The target was YbaA, an uncharacterized protein from Escherichia coli O157:H7. Its modelled binding site combined a methionine-rich helical surface with neighbouring loop residues and a few strand positions. The binder was a nanobody, numbered here sequentially rather than by an antibody scheme. All structures and binding effects below, however plausible, were computed rather than measured.

Target sequence: MKYVDGFVVAVPADKKDAYREMAAKAAPLFKEFGALRIVECWASDVPDGKVTDFRMAVKAEENEEVVFSWIEYPSKEVRDAANQKMMSDPRMKEFGESMPFDGKRMIYGGFESIIDE

Starting nanobody: QVQLQESGGGLVQAGGSLRLSCAASGRTSRIFYYGWYRQAPGKEREFVATITWGGSTVYADSVKGRFTISRDNAKNTVYLQMNSLKPEDTAVYYCAAADGLLSIFVRRTDFLPYWGQGTQVTVSS

Backbone model:
């Protein structure tokens, strides 16, 4: 069963290209450490909710758009090992530092696949 | 919620040593990551060292070879052994922690939800 790291982040709309550039440079490194797939999605049709929604979840400001992203791994063991390798790899720390968003408002977590068709 | 309390700061002559401690309390069972950060007057808070639950460590280039981070899981305490101290090491040192984390963000202080109040280290020339 695949294991997934998921992310929701608010990114200033005028930083979309900077975000894409950094994400595109980082993706091959994740794959080198064992990720199967990395997907970064920019908001297109994200509705407002009464109780909650994607924008509320990350306290998105008027000038920001929501990014919905995930990284697929073959297992939790591979994902945990990848994290350990990335922690000490100098190529990865620069990308983390350079991403153009407020880290205080990012949400993320690890998920086990329960349906994968 | 996690609470962090630093101790062990003080005044020391250049070339000397100090050991900082960070005692963690609260819901610590989910903490994956501990780190030390420092802030000199008029400067931004900067990364010093990190340790994960599995024992992986990363150091800032400016402290590599002089500082050692370690942990005692039984005491829920993280240590920073600082040797060969220089006046440039003068700062307030903060302990930080996070649960379940991509460790590539360890240099981004805005990803870290739990912080101590800091302990002053002053290195005289």
């Amino acid at each position: 069963m695949k294991y997934v790291d998921g992310f929701v982040v608010a990114v200033p709309a005028d930083k979309k290209d900077a975000y894409r550039e950094m994400a595109a440079k980082a993706a091959p490194l994740f794959k080198e450490f064992g990720a199967l797939r990395i997907v970064e999605c920019w908001a297109s049709d994200v509705p407002d909710g009464k109780v909650t929604d994607f924008r509320m979840a990350v306290k998105a400001e008027e000038n920001e758009e929501v990014v919905f992203s995930w990284i697929e791994y073959p297992s939790k063991e591979v994902r945990d090992a990848a994290n350990q390798k990335m922690m000490s790899d100098p190529r990865m720390k620069e990308f983390g530092e350079s991403m153009p968003f407020d880290g205080k408002r990012m949400i993320y977590g690890g998920f086990e696949s329960i349906i994968d068709e | 919620q996690v609470q962090l309390q630093e101790s062990g700061g003080g005044l020391v002559q250049a070339g000397g040593s100090l050991r900082l401690s960070c005692a963690a309390s609260g819901r610590t069972s989910r903490i994956f990551y501990y780190g030390w950060y420092r802030q000199a007057p008029g400067k931004e808070r900067e990364f010093v060292a990190t340790i994960t639950w599995g024992g992986s460590t990363v150091y800032a280039d400016s402290v590599k070879g002089r500082f050692t981070i370690s942990r005692d899981n039984a005491k829920n305490t993280v240590y920073l052994q600082m040797n060969s101290l220089k006046p440039e090491d003068t700062a307030v040192y903060y302990c930080a922690a996070a649960d379940g984390l991509l460790s590539i963000f360890v240099r981004r202080t805005d990803f870290l939800p739990y912080w101590g109040q800091g302990t002053q280290v002053t290195v005289s020339s």

At the outset, the nanobody's CDR2 loop rested T52 and V58 against target M87. CDR3 supplied the rest, with I104, F105 and F111 on hydrophobic surfaces, R107 in a salt bridge, and S103, R108 and D110 hydrogen-bonded to the target's backbone. Each variant was built on and compared with the incumbent, the best design so far.

## Variant 1: R107D+D110Q

R107D+D110Q, in CDR3, ranked worse than the starting design. Binder R107 had formed a salt bridge with target E97, while binder D110 had hydrogen-bonded to the backbone of target G103 and K104. Putting an acid beside E97 may have caused repulsion, but the variant could not be placed reliably, and neither change was tested alone.

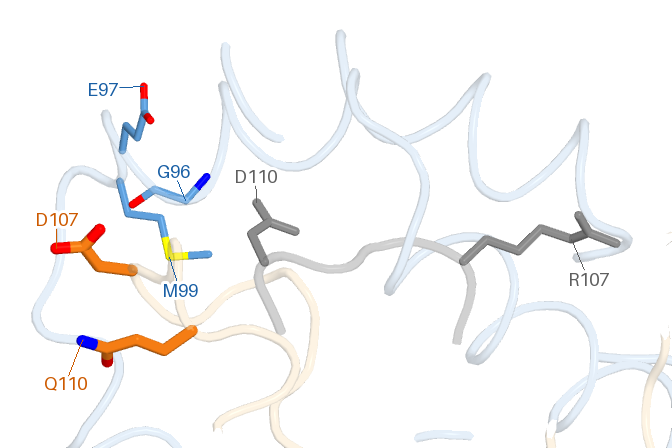
R107D+D110Q near target G96, E97 and M99, with the old binder overlaid on the new pose, old side chains gray, new ones orange and target residues blue. Only one of the repeated predictions is pictured each time, with dashes for its possible hydrogen bonds; the text goes by what most predictions agree on, which may be fewer bonds.

## Variant 2: T50L+D110E

T50L+D110E underperformed in silico. Binder T50, in CDR2, had only grazed target M87. Glutamate at binder position 110 kept the negative charge that had sat near target D102, and its extra length may have disturbed the backbone hydrogen bonds. With no dependable pose, that remained conjecture.

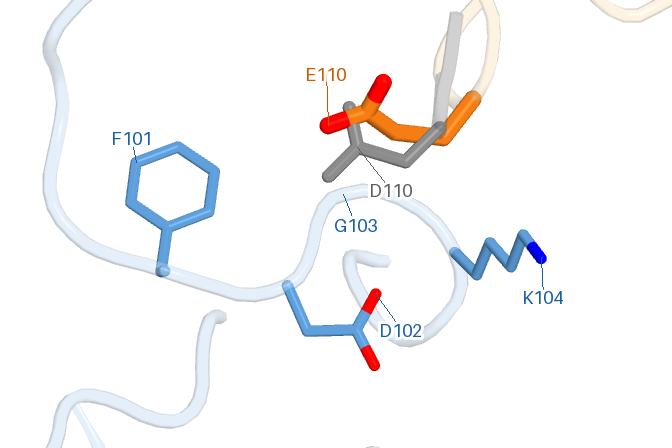
D110E beside target F101, D102, G103 and K104.

## Variant 3: T52Q

The CDR2 change T52Q was predicted to impair binding. Threonine had fitted against target M87, where the longer glutamine may have lacked room, although its placement was too uncertain to confirm this. The starting design remained the incumbent.

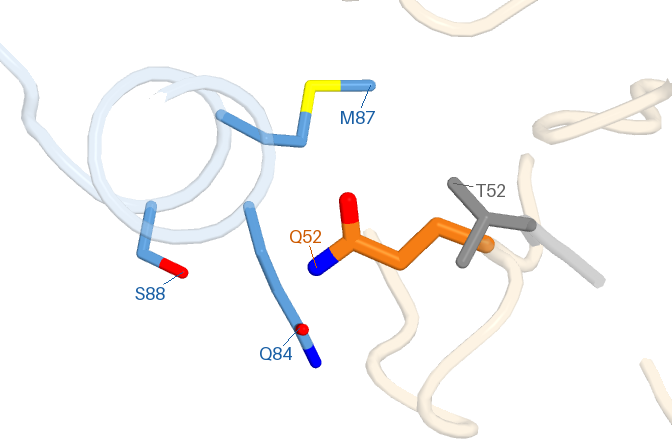
T52Q with target Q84, M87 and S88.

## Variant 4: T52S+D99G

T52S+D99G ranked better and became the incumbent. The smaller serine preserved the contact with target M87, while binder position 99, in CDR3, had no lasting target contact before or after. Trimming a methyl group or freeing the loop might have helped, but the contacts did not explain the gain.

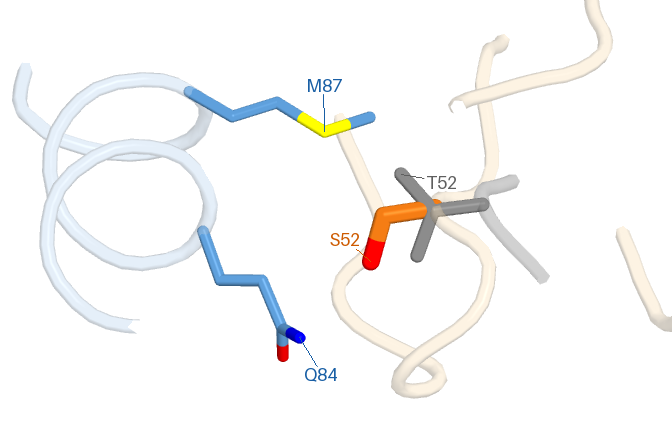
T52S next to target Q84 and M87.

## Variant 5: Y33F+I104P

Y33F+I104P outperformed the incumbent in silico, and both changes were kept. In CDR1, F33 settled against target M87, whereas tyrosine had made no steady contact. In CDR3, isoleucine had touched target M86 and M92; proline touched M92 and F95.

Binder V106 also reached target M87, and the backbone of binder G100 bonded to target N83. Removing a hydroxyl may have suited the methionine surface, and proline may have stiffened the loop, but their contributions could not be separated.

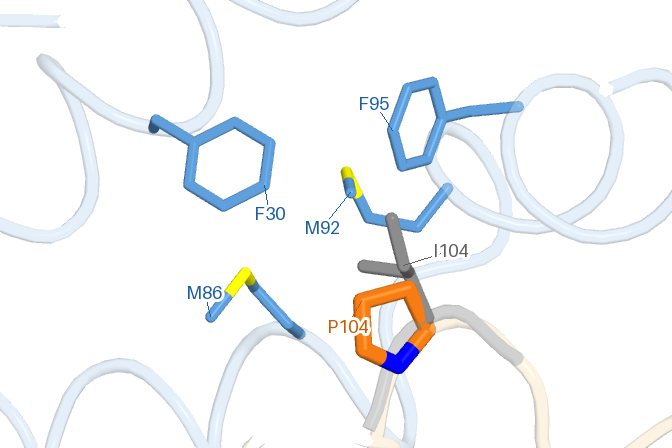
I104P among target F30, M86, M92 and F95.

## Variant 6: L101G+P104I

L101G+P104I ranked about level with the incumbent and was not kept. Binder L101 had covered target strand residues D5, F7, Y108 and G109; glycine instead made a backbone hydrogen bond to target N83. Isoleucine at binder position 104 gained target F30 and M86 but left F95. New bonds from the CDR3 backbone to target R79 and Y108 may have helped offset the lost packing.

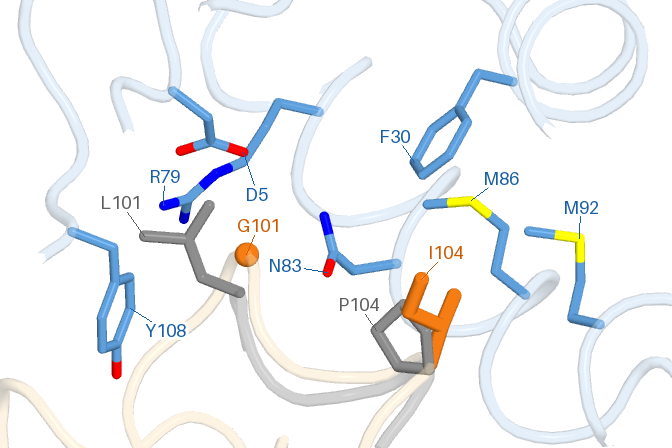
L101G+P104I with target D5, F30, R79, N83, M86, M92 and Y108.

## Variant 7: F105L

F105L, in CDR3, was expected to hurt binding severely. The phenylalanine had lain against target F95 and G96, and the leucine variant had no trustworthy pose. Since leucine is also hydrophobic, the ring's size and flat shape probably mattered.

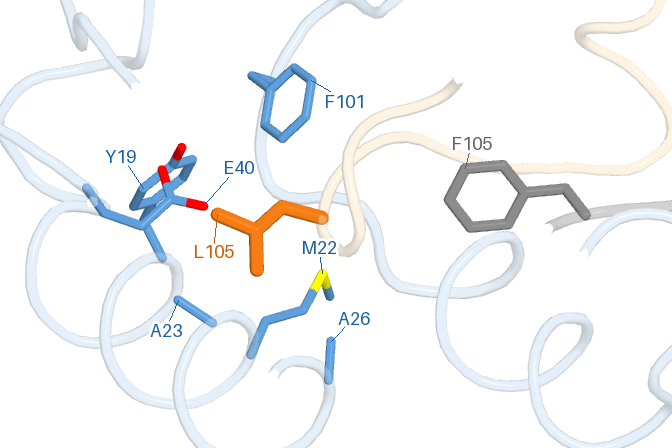
F105L, with the old binder overlaid on the new pose, near target Y19, M22, A23, A26, E40 and F101.

## Variant 8: P104Q

P104Q ranked far worse. Proline had nestled against target M92 and F95, nonpolar neighbours that offer a glutamine amide little hydrogen bonding. That mismatch was a plausible cause, though the new contacts could not be established.

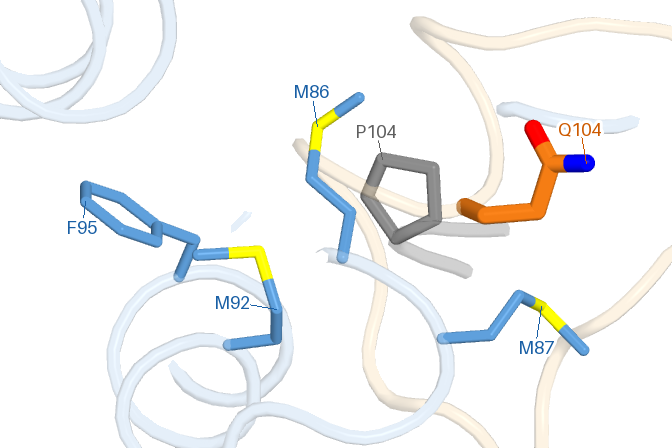
P104Q beside target M86, M87, M92 and F95.

## Variant 9: S56I

S56I, in CDR2, was predicted to improve binding slightly and was carried forward. Serine's hydrogen bond to target Q84 gave way to isoleucine packing against both Q84 and M87. The added nonpolar contact apparently just outweighed what was lost.

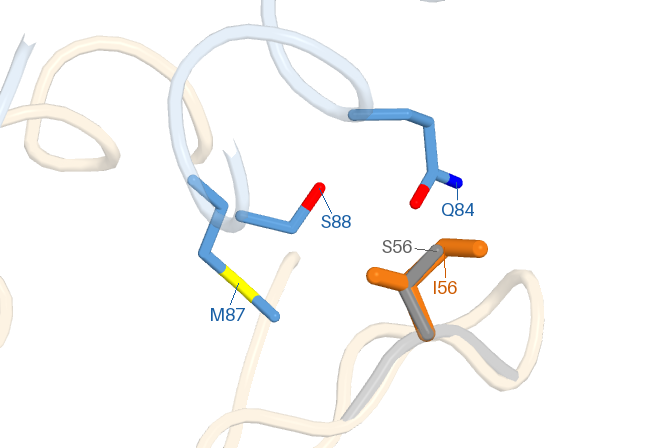
S56I with target Q84, M87 and S88.

## Variant 10: G99P+L101I

G99P+L101I outperformed the incumbent in silico and replaced it. Binder P99 merely brushed target Y108, and binder I101 covered the same strand residues as leucine had. Elsewhere, binder F105 gained target M106, while binder I56 lost target Q84. Proline and the β-branched isoleucine both restrict the backbone, so a better-organized CDR3 was one possible explanation.

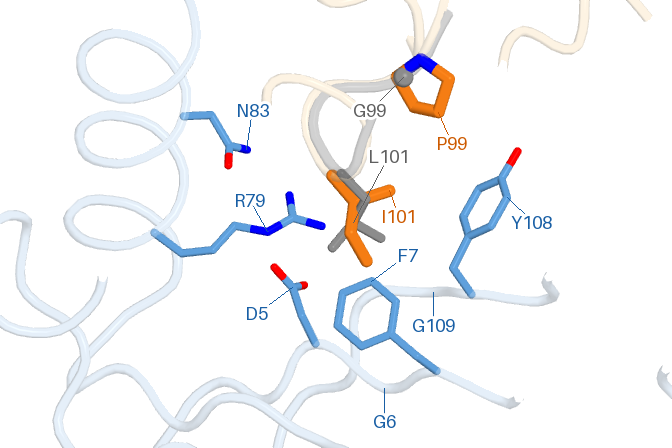
G99P+L101I near target D5, F7, R79, N83, Y108 and G109.

## Variant 11: F111I

F111I left the ranking essentially unchanged, and the incumbent stayed. Isoleucine met the same target residues as the ring had: F101, G103 and M106. This CDR3 position seemed to accept either aromatic or aliphatic bulk.

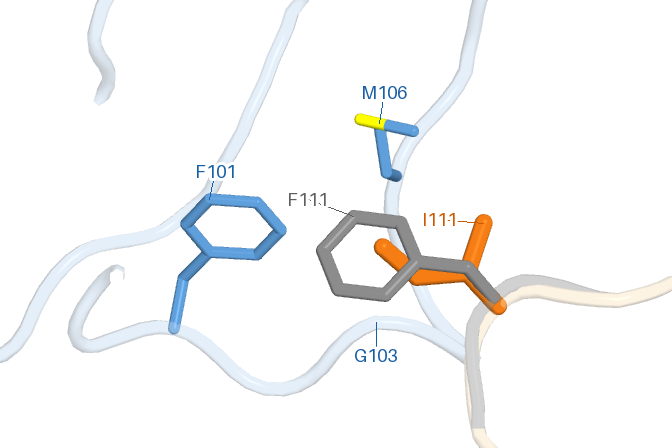
F111I against target F101, G103 and M106.

## Variant 12: L112I

L112I ranked slightly better and was adopted. Neither side chain at this CDR3 position made steady contact with the target, and the salt bridge from binder R107 to target E97 disappeared. The contacts offered no reason for the small gain.

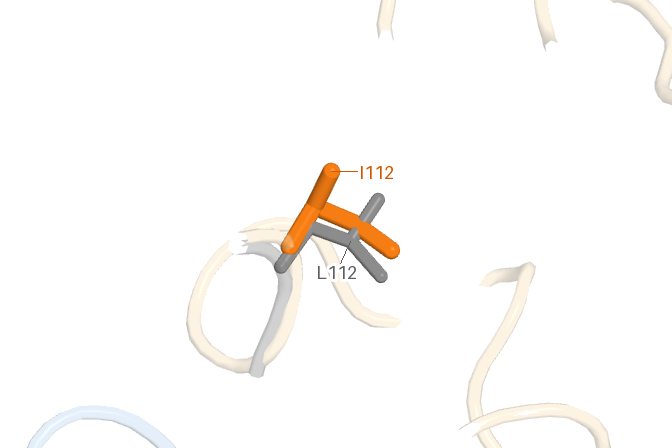
L112I, with no target residue close enough to draw.

## Variant 13: I56V+S103A

I56V+S103A was predicted to make little difference and was set aside. Valine still touched target Q84 and M87. Alanine, in CDR3, stayed against target N83 and M87 but lost serine's hydrogen bond to the N83 backbone, suggesting that this bond was dispensable.

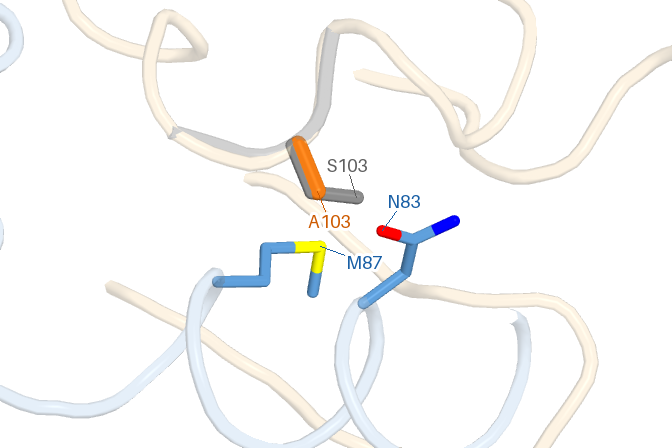
S103A beside target N83 and M87.

## Variant 14: G54V+I101L

G54V+I101L performed on a par with the incumbent in silico and was not retained. Valine, in CDR2, leaned on target Q84, which glycine had hardly reached. Leucine kept the strand contacts and added target R79, while binder V106 lost target M87. The new contacts brought no net advantage.

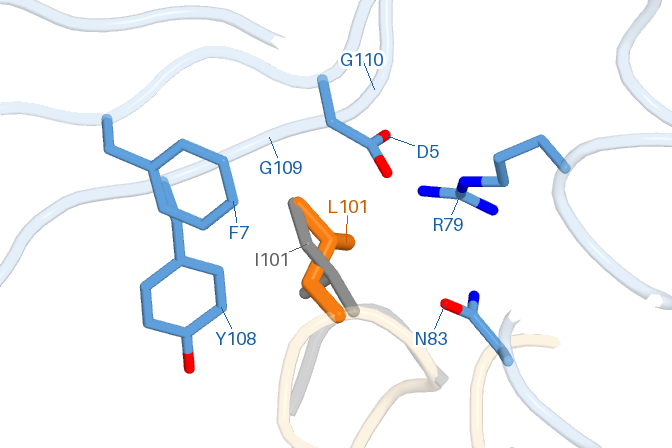
I101L with target D5, F7, R79, N83, Y108 and G109.

## Variant 15: V58R+P104I

V58R+P104I underperformed by a wide margin in silico. Arginine, in CDR2, kept valine's contacts with target M87 and S88 and bonded to the S88 backbone, while isoleucine added target F30. However, binder I56 and S103 lost target M87 as binder F32 and T50 gained it, and binder F105 lost target F95.

Because P104I had been tolerated alongside L101G, the bulky, charged arginine was the likelier culprit, though it was never tested alone.

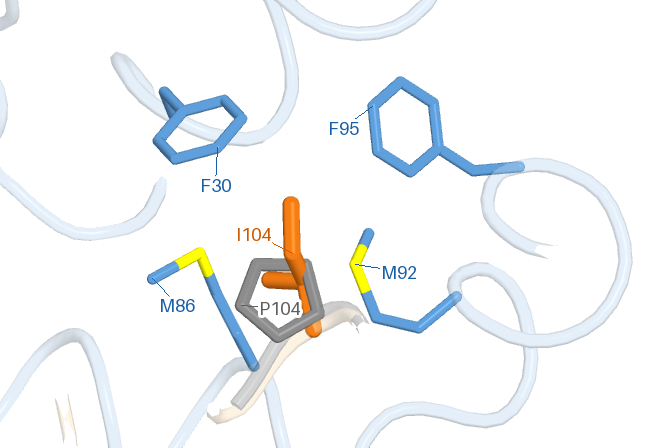
P104I among target F30, M86, M92 and F95.

## Variant 16: G54Y

G54Y was expected to hurt binding slightly. Tyrosine made fuller contact with target Q84 than glycine had, but binder R108 no longer rested on target E97. A large ring against a polar side chain may have offered too little to repay any adjustment of the loop.

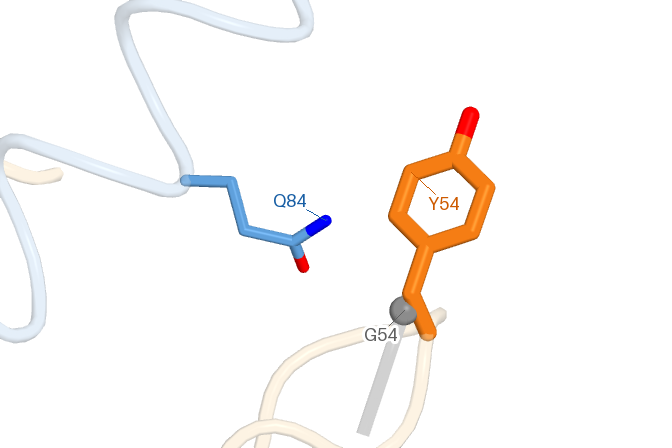
G54Y next to target Q84.

## Variant 17: I56S+P104I

I56S+P104I, which restored two starting residues, ranked worse. Serine traded packing against target Q84 and M87 for a hydrogen bond to Q84, reversing the modestly favourable S56I. Isoleucine kept target M86 and M92, but neither it nor binder F105 reached target F95. Thinner hydrophobic contact in both loops may have contributed.

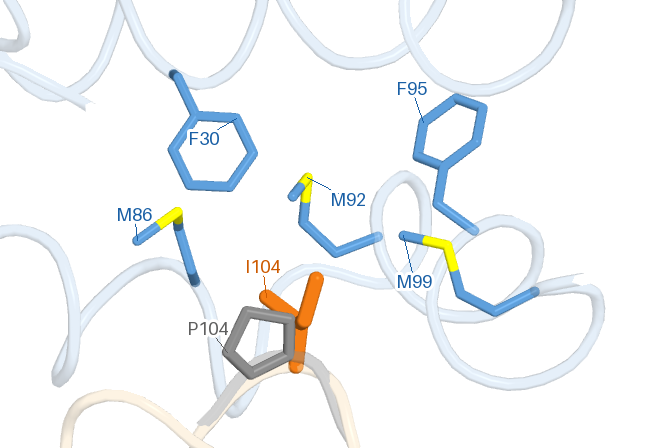
P104I with target F30, M86, M92, F95 and M99.

## Variant 18: I101L+P104V

I101L+P104V ranked about the same, leaving the incumbent in place. Leucine again added target R79, and valine held target M86 and M92 without F95. Binder F105 shifted from target F95 to M99, and binder R107 regained its salt bridge. Losing the F95 contacts was therefore not always costly in the predictions.

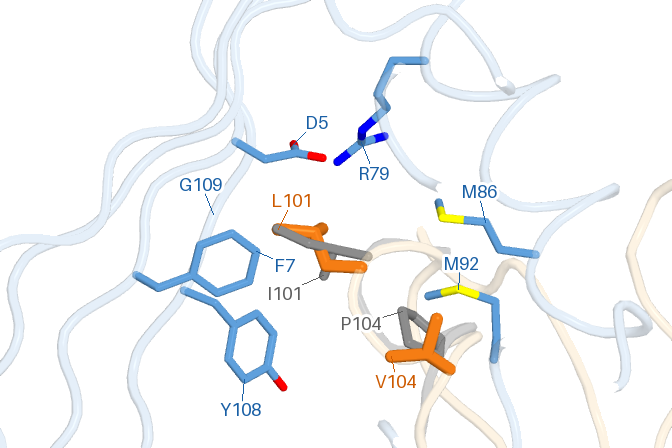
I101L+P104V near target D5, F7, R79, M86, M92, Y108 and G109.

## Variant 19: S52I+L102T

S52I+L102T was predicted to impair binding greatly. Isoleucine touched target Q84 and M87 but lacked serine's hydrogen bond to Q84, and binder I56 lost target M87. Threonine, in CDR3, kept leucine's contact with target Y108. Crowding at binder position 52 would agree with the T52Q result, although L102T could have shared the blame.

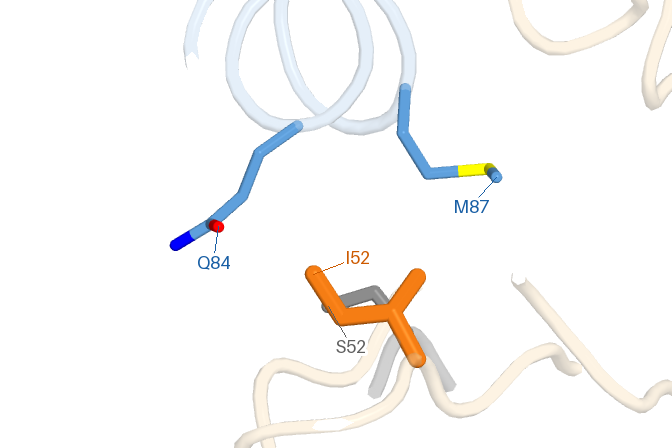
S52I beside target Q84 and M87.

## The resulting design

Variant 12 was the best overall and ranked far better than the start. It carried Y33F+T52S+S56I+D99P+L101I+I104P+L112I.

Final nanobody: QVQLQESGGGLVQAGGSLRLSCAASGRTSRIFFYGWYRQAPGKEREFVATISWGGITVYADSVKGRFTISRDNAKNTVYLQMNSLKPEDTAVYYCAAAPGILSPFVRRTDFIPYWGQGTQVTVSS

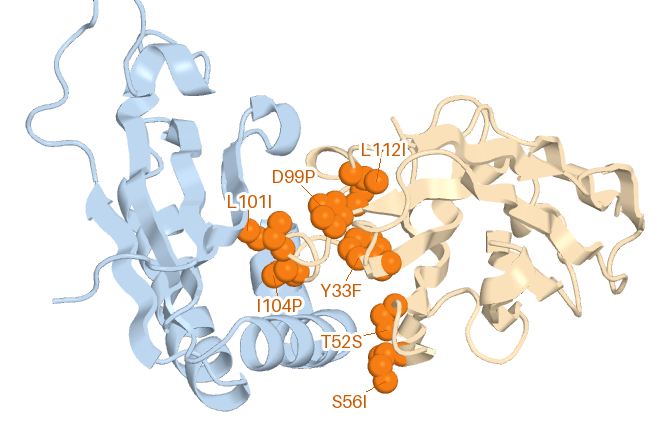
The whole final complex, with the target pale blue, the binder pale orange and side chains that differ from the start as orange spheres.

## What YbaA asked of a binder

The predictions favoured a largely nonpolar cluster around target M87, including binder F33, I56, V58 and V106, with a small residue at position 52. In CDR3, they favoured phenylalanine at 105 and a nonpolar residue at 104, facing target M86, M92 and F95. Proline served there, and valine was tolerated alongside I101L.

Binder R108 and D110 held the target's backbone between G96 and K104, though neither was tested alone. Binder position 111 accepted phenylalanine or isoleucine, and either isoleucine or leucine at 101 covered the target's strands.

The clearest changes to avoid in the binder were leucine at 105 and glutamine at 104 or 52, with a milder penalty for tyrosine at 54. Paired changes also cautioned, less directly, against isoleucine at 52, arginine at 58, threonine at 102, and disturbing R107 or D110.